Designing a minibinder for a putative Fe2+/Zn2+ uptake regulation protein

Target, a putative Fe2+/Zn2+ uptake regulation protein from Microthrixaceae: MSRDRLDELLDDLRRRGGRVTSARRLVLAQLADDPKAHISAEELAERLQGDHPELHLATVYRTLRTLSDLGLVQHVHLGHGPAVYHLAEHHHGHVQCSECGRVFGLDHGVVDRLRNDLLIAHGFEIDDLHFALTGRCEACRSAKQDR

Starting binder: REEFDEEDDEELDKEFYAEYGEFFEELRREYKENGKGMSQAEWEEDLMDVHAAMYEEYEKRWLRRKQ

Predicted starting complex, target first:
Amino acid sequence: MSRDRLDELLDDLRRRGGRVTSARRLVLAQLADDPKAHISAEELAERLQGDHPELHLATVYRTLRTLSDLGLVQHVHLGHGPAVYHLAEHHHGHVQCSECGRVFGLDHGVVDRLRNDLLIAHGFEIDDLHFALTGRCEACRSAKQDR
Amino acid sequence: REEFDEEDDEELDKEFYAEYGEFFEELRREYKENGKGMSQAEWEEDLMDVHAAMYEEYEKRWLRRKQ
Repeated sequence: MSRDRLDELLDDLRRRGGRVTSARRLVLAQLADDPKAHISAEELAERLQGDHPELHLATVYRTLRTLSDLGLVQHVHLGHGPAVYHLAEHHHGHVQCSECGRVFGLDHGVVDRLRNDLLIAHGFEIDDLHFALTGRCEACRSAKQDR
Repeated sequence: REEFDEEDDEELDKEFYAEYGEFFEELRREYKENGKGMSQAEWEEDLMDVHAAMYEEYEKRWLRRKQ
């Protein structure tokens, strides 16, 4: 399954005018293994360097920028932490747990309802691509961290 | 578009990195230590811009050496 997904991403990369390089393949493969993951460039580099020590952090930054410019990857800025990256999605918002730092994409239906409610109730039209909220994820809420 | 095979991309990247890897890491450390009033995401964008500019110039010189 992830190999089929990776092949689709590589074909898309080529259609958008990008060459398939070792670094681009490795980054896309890592993101495709967990398509809902939102990961910083530093964490992505750490994961890849286990098997590919030649892949320096600066190369990962450049690769993410290229993939983002081509529209295959998007990033989100939340709080004062690093940008986190994920495979491109349409009409998604993001939330970040203020306790564990994990970032989650919101389902498109949730974002659509929020968009419509803001427009109707406040006459405010949100952008389609990038809003972010902070809160507490289910795991941190269940761990009874405040208790 | 075929001035440049895909294996040349990987060789160029290795050579660029061998020469400029320490400089890039030093610049990154300076941003982290001084911040310049920027969030981490903001100074990471600056680093990406600097890296792209340096890489483009290095690529031009590298291609001339390979002729």

All structures and binding changes described here are computational predictions, not laboratory observations.

1. What do E44K and M48E, in the binder's second helix, do to binding? Result: they are expected to hurt. Neither this candidate nor the starting binder can be placed reliably on the target, so contacts cannot explain why. The starting binder remains the template, the design on which edits are made.

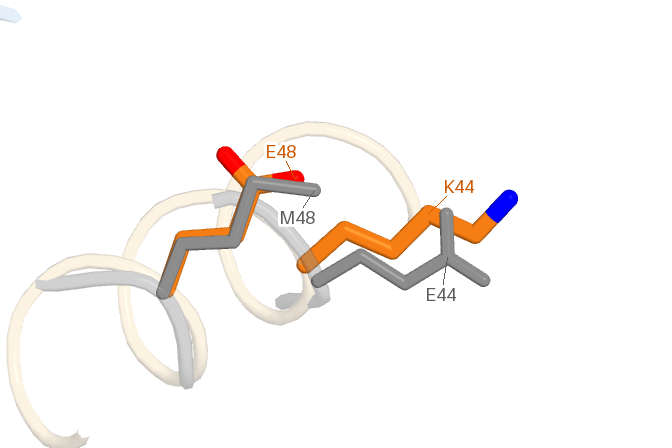
E44K and M48E, with the old binder overlaid on the new pose, old side chains gray and new ones orange; target residues, otherwise blue, are too distant to draw. Each close-up shows one of several predicted models, with close polar atoms joined by dashes; the text counts only contacts that most of the models share.

2. How about E10D and E25D in the first helix, with D46V in the second? Result: together they are expected to help, and this candidate becomes the template. The binder now docks in a credible position. Its Asp10 hydrogen-bonds to the side chain and backbone of target Ser22, and its Asp25 to target His56, while Val46 makes no lasting contact. The shorter acids may suit these polar sites, but no edit can be credited alone.

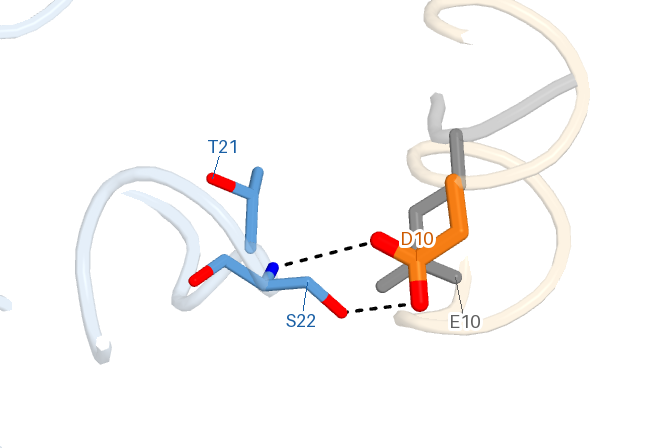
E10D beside target Thr21 and Ser22.

3. What follows from Y17L and Q40W? Result: little change is expected, so the template stays. Binder Leu17 rests against target His56 as the tyrosine did. Binder Trp40 still touches target Gly81 and Pro82 and adds a backbone hydrogen bond to His80. Gains here and elsewhere may be offset by binder Asp10 losing its bond to the target's Ser22 backbone.

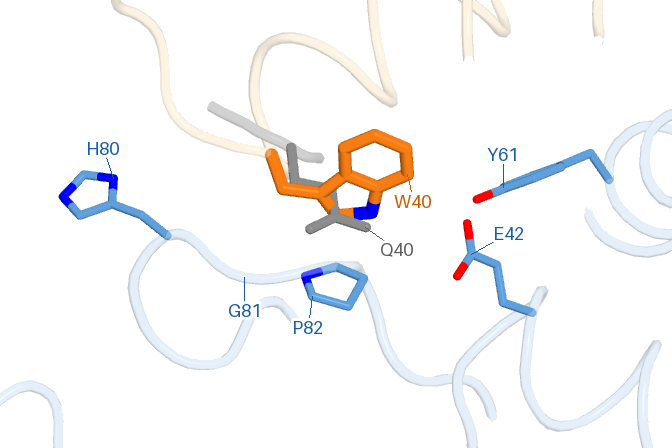
Q40W with target Glu42, Tyr61, His80, Gly81 and Pro82.

4. How does the first helix take G21S and R28K? Result: the pair is expected to hurt and is dropped. In the template, the Gly21 backbone hydrogen-bonds to target His56, while binder Arg28 forms a salt bridge with target Glu42, touches Leu57 and hydrogen-bonds to Tyr61. The candidate has no dependable placement, and either edit could be responsible.

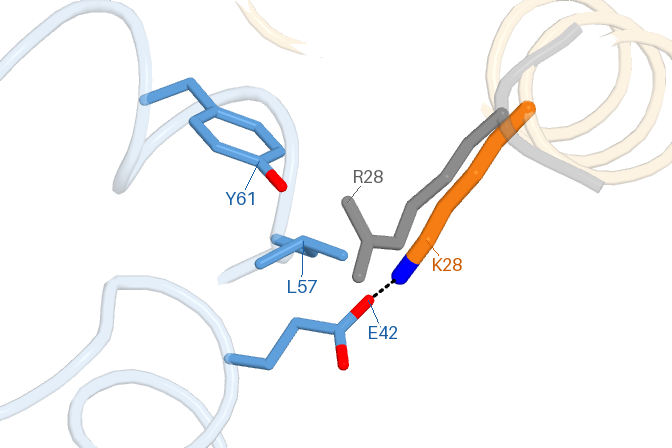
R28K near target Glu42, Leu57 and Tyr61.

5. What does E44Q do by itself? Result: this edit is expected to hurt, and is not kept. Binder Glu44 hydrogen-bonds to target Tyr61 and lies against both Tyr61 and Pro82; with glutamine, the docking becomes uncertain. The two side chains are nearly the same size, which suggests that the charged carboxylate matters.

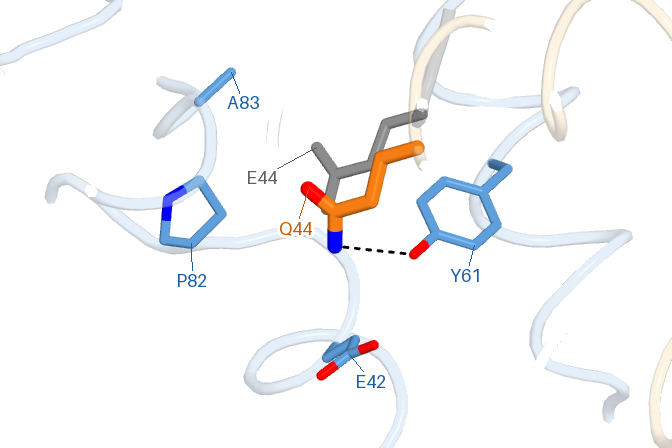
E44Q among target Glu42, Tyr61, Pro82 and Ala83.

6. And if the edits are D25Y and Y55H? Result: they are expected to hurt, leaving the template unchanged. Binder Asp25 had hydrogen-bonded to target His56, and binder Tyr55 had leaned on target Arg62. Now no clear binding position emerges. A bulky ring may fit poorly in the small acid's place, though the edits cannot be separated.

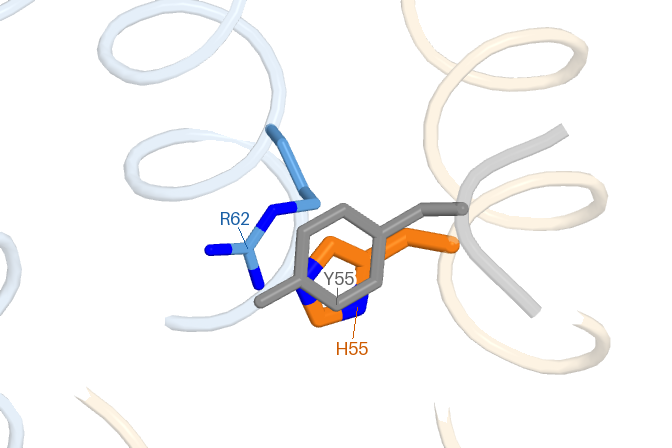
Y55H next to target Arg62.

7. What comes of H51E, in the second helix? Result: it is expected to help greatly, and joins the template. Binder His51 sat against target Ala58, whereas Glu51 only grazes Ala58 and Arg62. Farther away, binder Glu6 trades its salt bridge with target Arg25 for one with Arg14, and gains contact with Arg19 and a hydrogen bond to the Val20 backbone. Binder Arg28 loses its bridge to target Glu42. Local contacts do not explain so large a gain, although added negative charge may suit this arginine-rich surface.

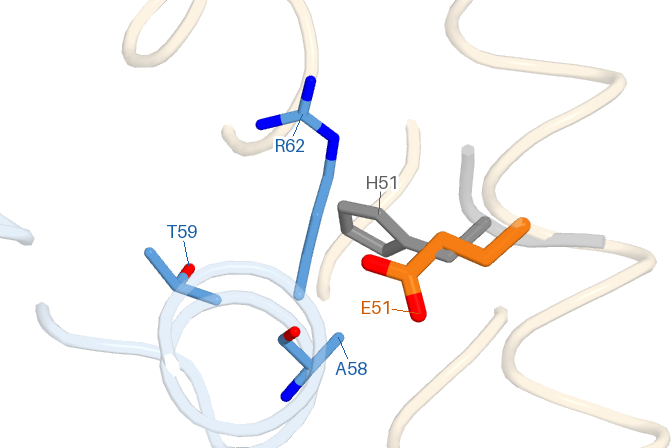
H51E with target Ala58, Thr59 and Arg62.

8. What if D9E and D13E lengthen two acids in the first helix? Result: this is expected to help, and both edits are carried forward. Binder Glu9 keeps the aspartate's salt bridge to target Arg19, adds one to Arg24 and touches Thr21. Binder Asp13 scarcely reached the target, but Glu13 hydrogen-bonds to Thr21 and bridges to Arg24 and Arg62. The extra methylene groups probably bring the charges within reach. Binder Phe4 and Lys14 also gain hydrogen bonds, to target Arg19 and Ser22 respectively.

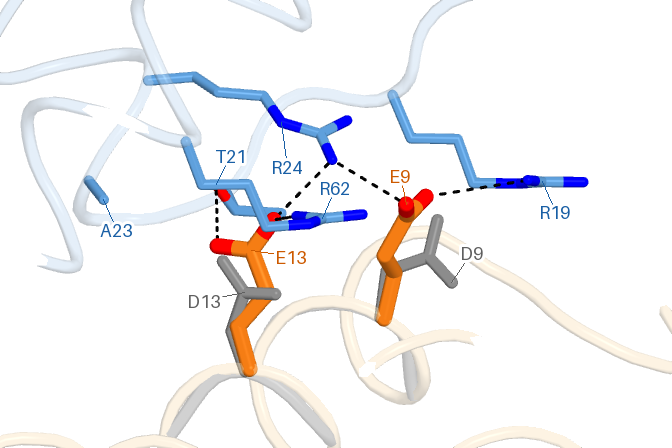
D9E and D13E with target Arg19, Thr21, Ala23, Arg24 and Arg62.

9. How do R28Y and A41S fare? Result: binding is expected to stay about the same, and neither is adopted. Binder Arg28 touched target Tyr61, and Tyr28 also covers Leu57 and Ala58. Binder Ser41 preserves alanine's contact with target His77 and its backbone bond to Gly81. Broader contact need not improve predicted binding.

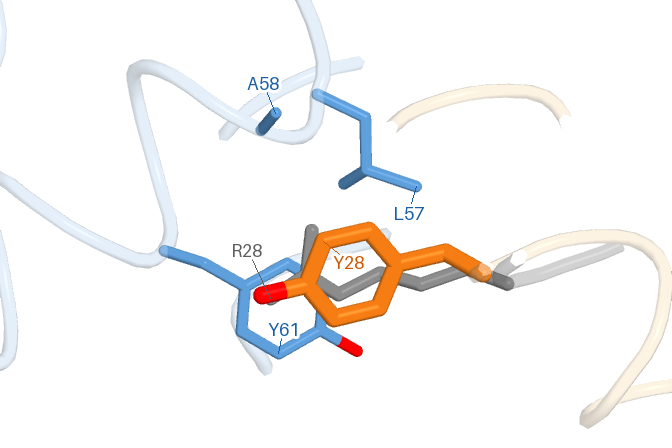
R28Y beside target Leu57, Ala58 and Tyr61.

10. What about combining E22D, R28Y and M48Y? Result: the combination is expected to hurt and is set aside. Binder Asp22 gains hydrogen bonds to target His56, but binder Asp25 loses its own. Tyr28 sits as in the previous candidate. Binder Tyr48 gives up methionine's contact with target Tyr61 and its backbone bond to Arg65, and binder Asp49 loses its bridge to that arginine. Since R28Y seemed tolerated before, the other edits are likelier causes.

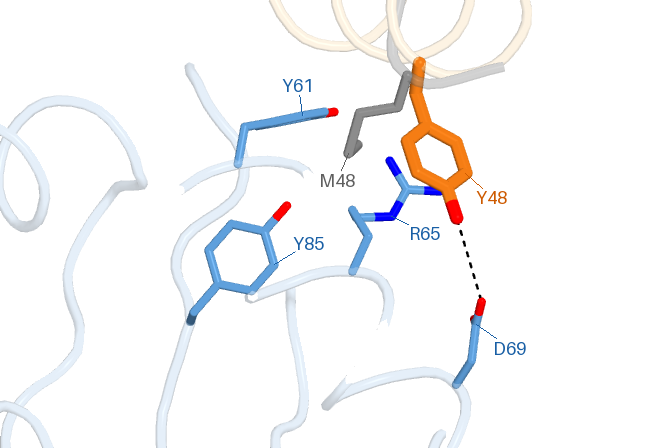
M48Y with target Tyr61, Arg65, Asp69 and Tyr85.

11. Where do E6D, D10Y and E45I lead? Result: they are expected to hurt severely, so the template stands. Binder Asp6 loses the links to target Arg14 and the Val20 backbone. Binder Tyr10 touches target Ser22 without aspartate's hydrogen bonds, and binder Ile45 cannot replace glutamate's salt bridge to target Arg65. Contacts with target His80 also disappear. Losing several polar anchors together plausibly explains the drop.

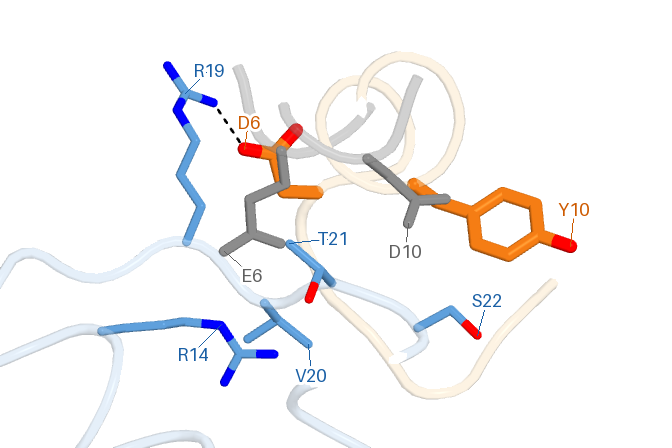
E6D and D10Y with target Arg14, Arg19, Val20, Thr21 and Ser22.

12. What is the effect of D25N, K32R and E44D? Result: these edits are expected to hurt badly, and are discarded. Binder Asp25 hydrogen-bonded to target His56 and the backbones of Leu57 and Ala58; Asn25 keeps only the Ala58 bond. Binder Asp44 still touches target Tyr61 but loses contact with Pro82 and the hydrogen bonds to Tyr61 and the Ala83 backbone. Binder Arg32 retains lysine's bridge to target Glu42, so lost charge at 25 and lost reach at 44 are the likelier explanations.

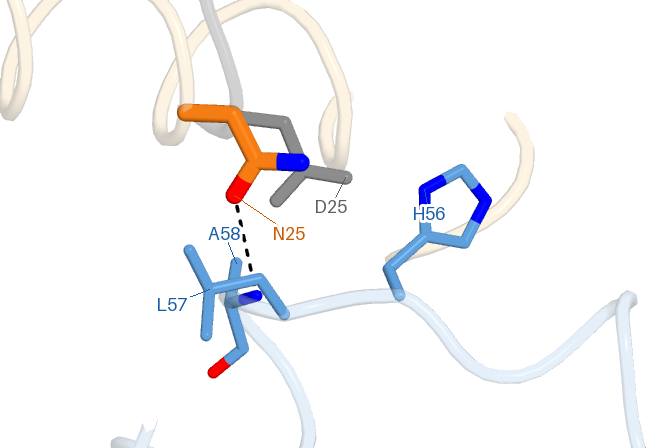
D25N beside target His56, Leu57 and Ala58.

13. How does E6D behave alongside Y17D? Result: no real change is expected, and the template is retained. This time binder Asp6 keeps all of glutamate's contacts, so the shorter acid can evidently fit. Binder Tyr17 lay against target Ala58, Thr59 and Arg62; Asp17 hydrogen-bonds to Thr59 and bridges to Arg62. Binder Glu13 loses its own bridge to that arginine, perhaps cancelling the gain.

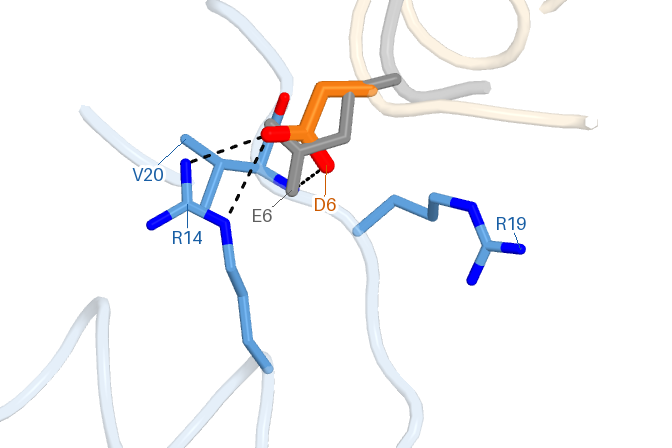
E6D near target Arg14, Arg19 and Val20.

14. What happens with F4A, in the binder's opening loop, and E51D? Result: the pair is expected to hurt greatly and is rejected. Binder Ala4 loses phenylalanine's packing and backbone hydrogen bond with target Arg19. Binder Asp51 settles against target Arg62, while binder Asp25 loses its hold on target Leu57. New salt bridges from binder Glu2 and Arg28 apparently cannot compensate, and either edit may be the cause.

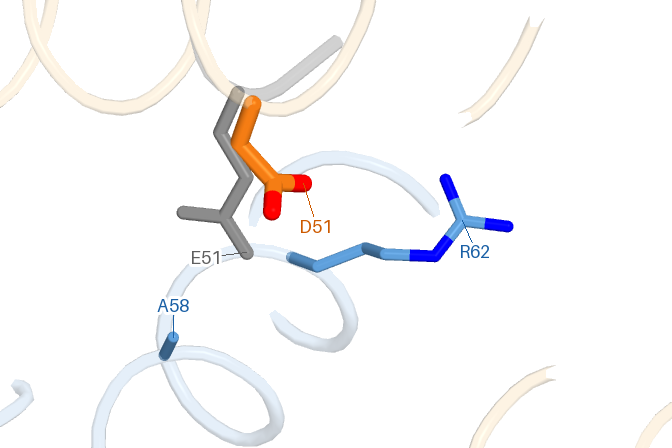
E51D with target Ala58 and Arg62.

15. What do A41S and K66L bring? Result: their expected effect is neutral, and the template stays. Binder Ser41 still touches target His77, though here without the backbone bond to Gly81. Binder position 66 makes no persistent target contact as either lysine or leucine.

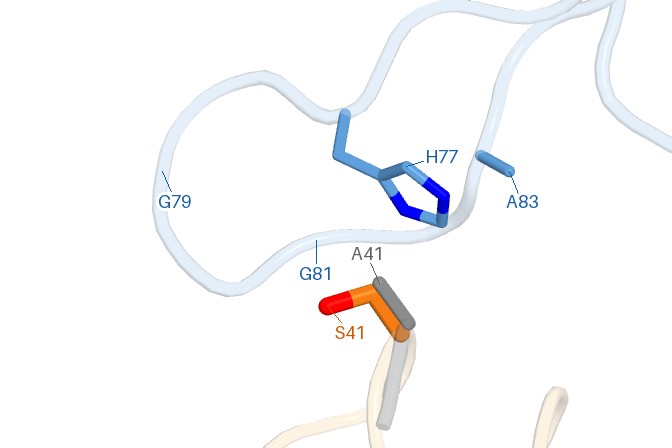
A41S among target His77, Gly79, Gly81 and Ala83.

16. What does M48Y do alone? Result: it is expected to hurt, so methionine stays. Binder Tyr48 gains a hydrogen bond to target Asp69 but again loses the Tyr61 contact and the backbone bond to Arg65. Binder Asp49 again loses its bridge to that arginine. Flexible methionine probably fits between target Tyr61 and Arg65 better than a rigid ring.

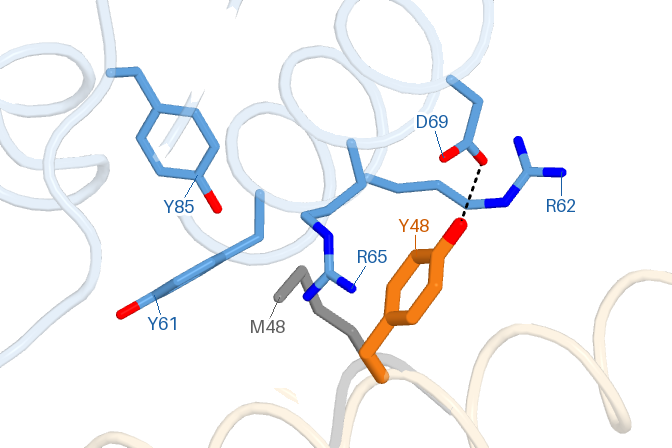
M48Y with target Tyr61, Arg62, Arg65, Asp69 and Tyr85.

The best design is candidate 8, carrying D9E, E10D, D13E, E25D, D46V and H51E. Its interface is confidently modelled, and it is predicted to bind far better than the starting binder.

Final binder: REEFDEEDEDELEKEFYAEYGEFFDELRREYKENGKGMSQAEWEEVLMDVEAAMYEEYEKRWLRRKQ

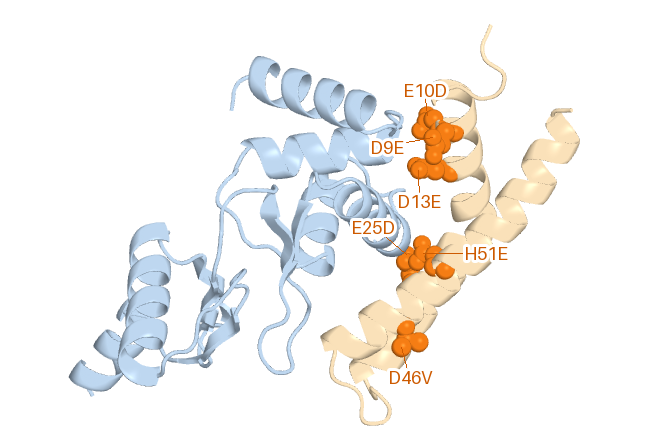
The final complex, with the target pale blue, the binder pale orange and side chains that differ from the start as orange spheres.

The predictions favor an acidic binder with side-chain lengths matched to each site. On the first helix, they favor an acid at 6 for target Arg14, and glutamates at 9 and 13 to reach target Arg19, Arg24 and Arg62. Short aspartates at 10 and 25 suit the hydrogen-bonding sites at target Ser22 and His56 to Ala58. Binder Phe4 against target Arg19, and a positive residue at 32 facing target Glu42, flank these contacts.

On the second helix, they favor backbone bonds from 40 and 41 to target His80 and Gly81, Glu44 and flexible Met48 against target Tyr61, acids at 45 and 49 for target Arg65, and Glu51 near target Arg62. They argue against neutralizing Glu44 or placing tyrosine at 48. Less certainly, because the edits came in groups, they also discourage shortening binder Glu44 or Glu51 and replacing binder Phe4, Asp10, Asp25 or Glu45.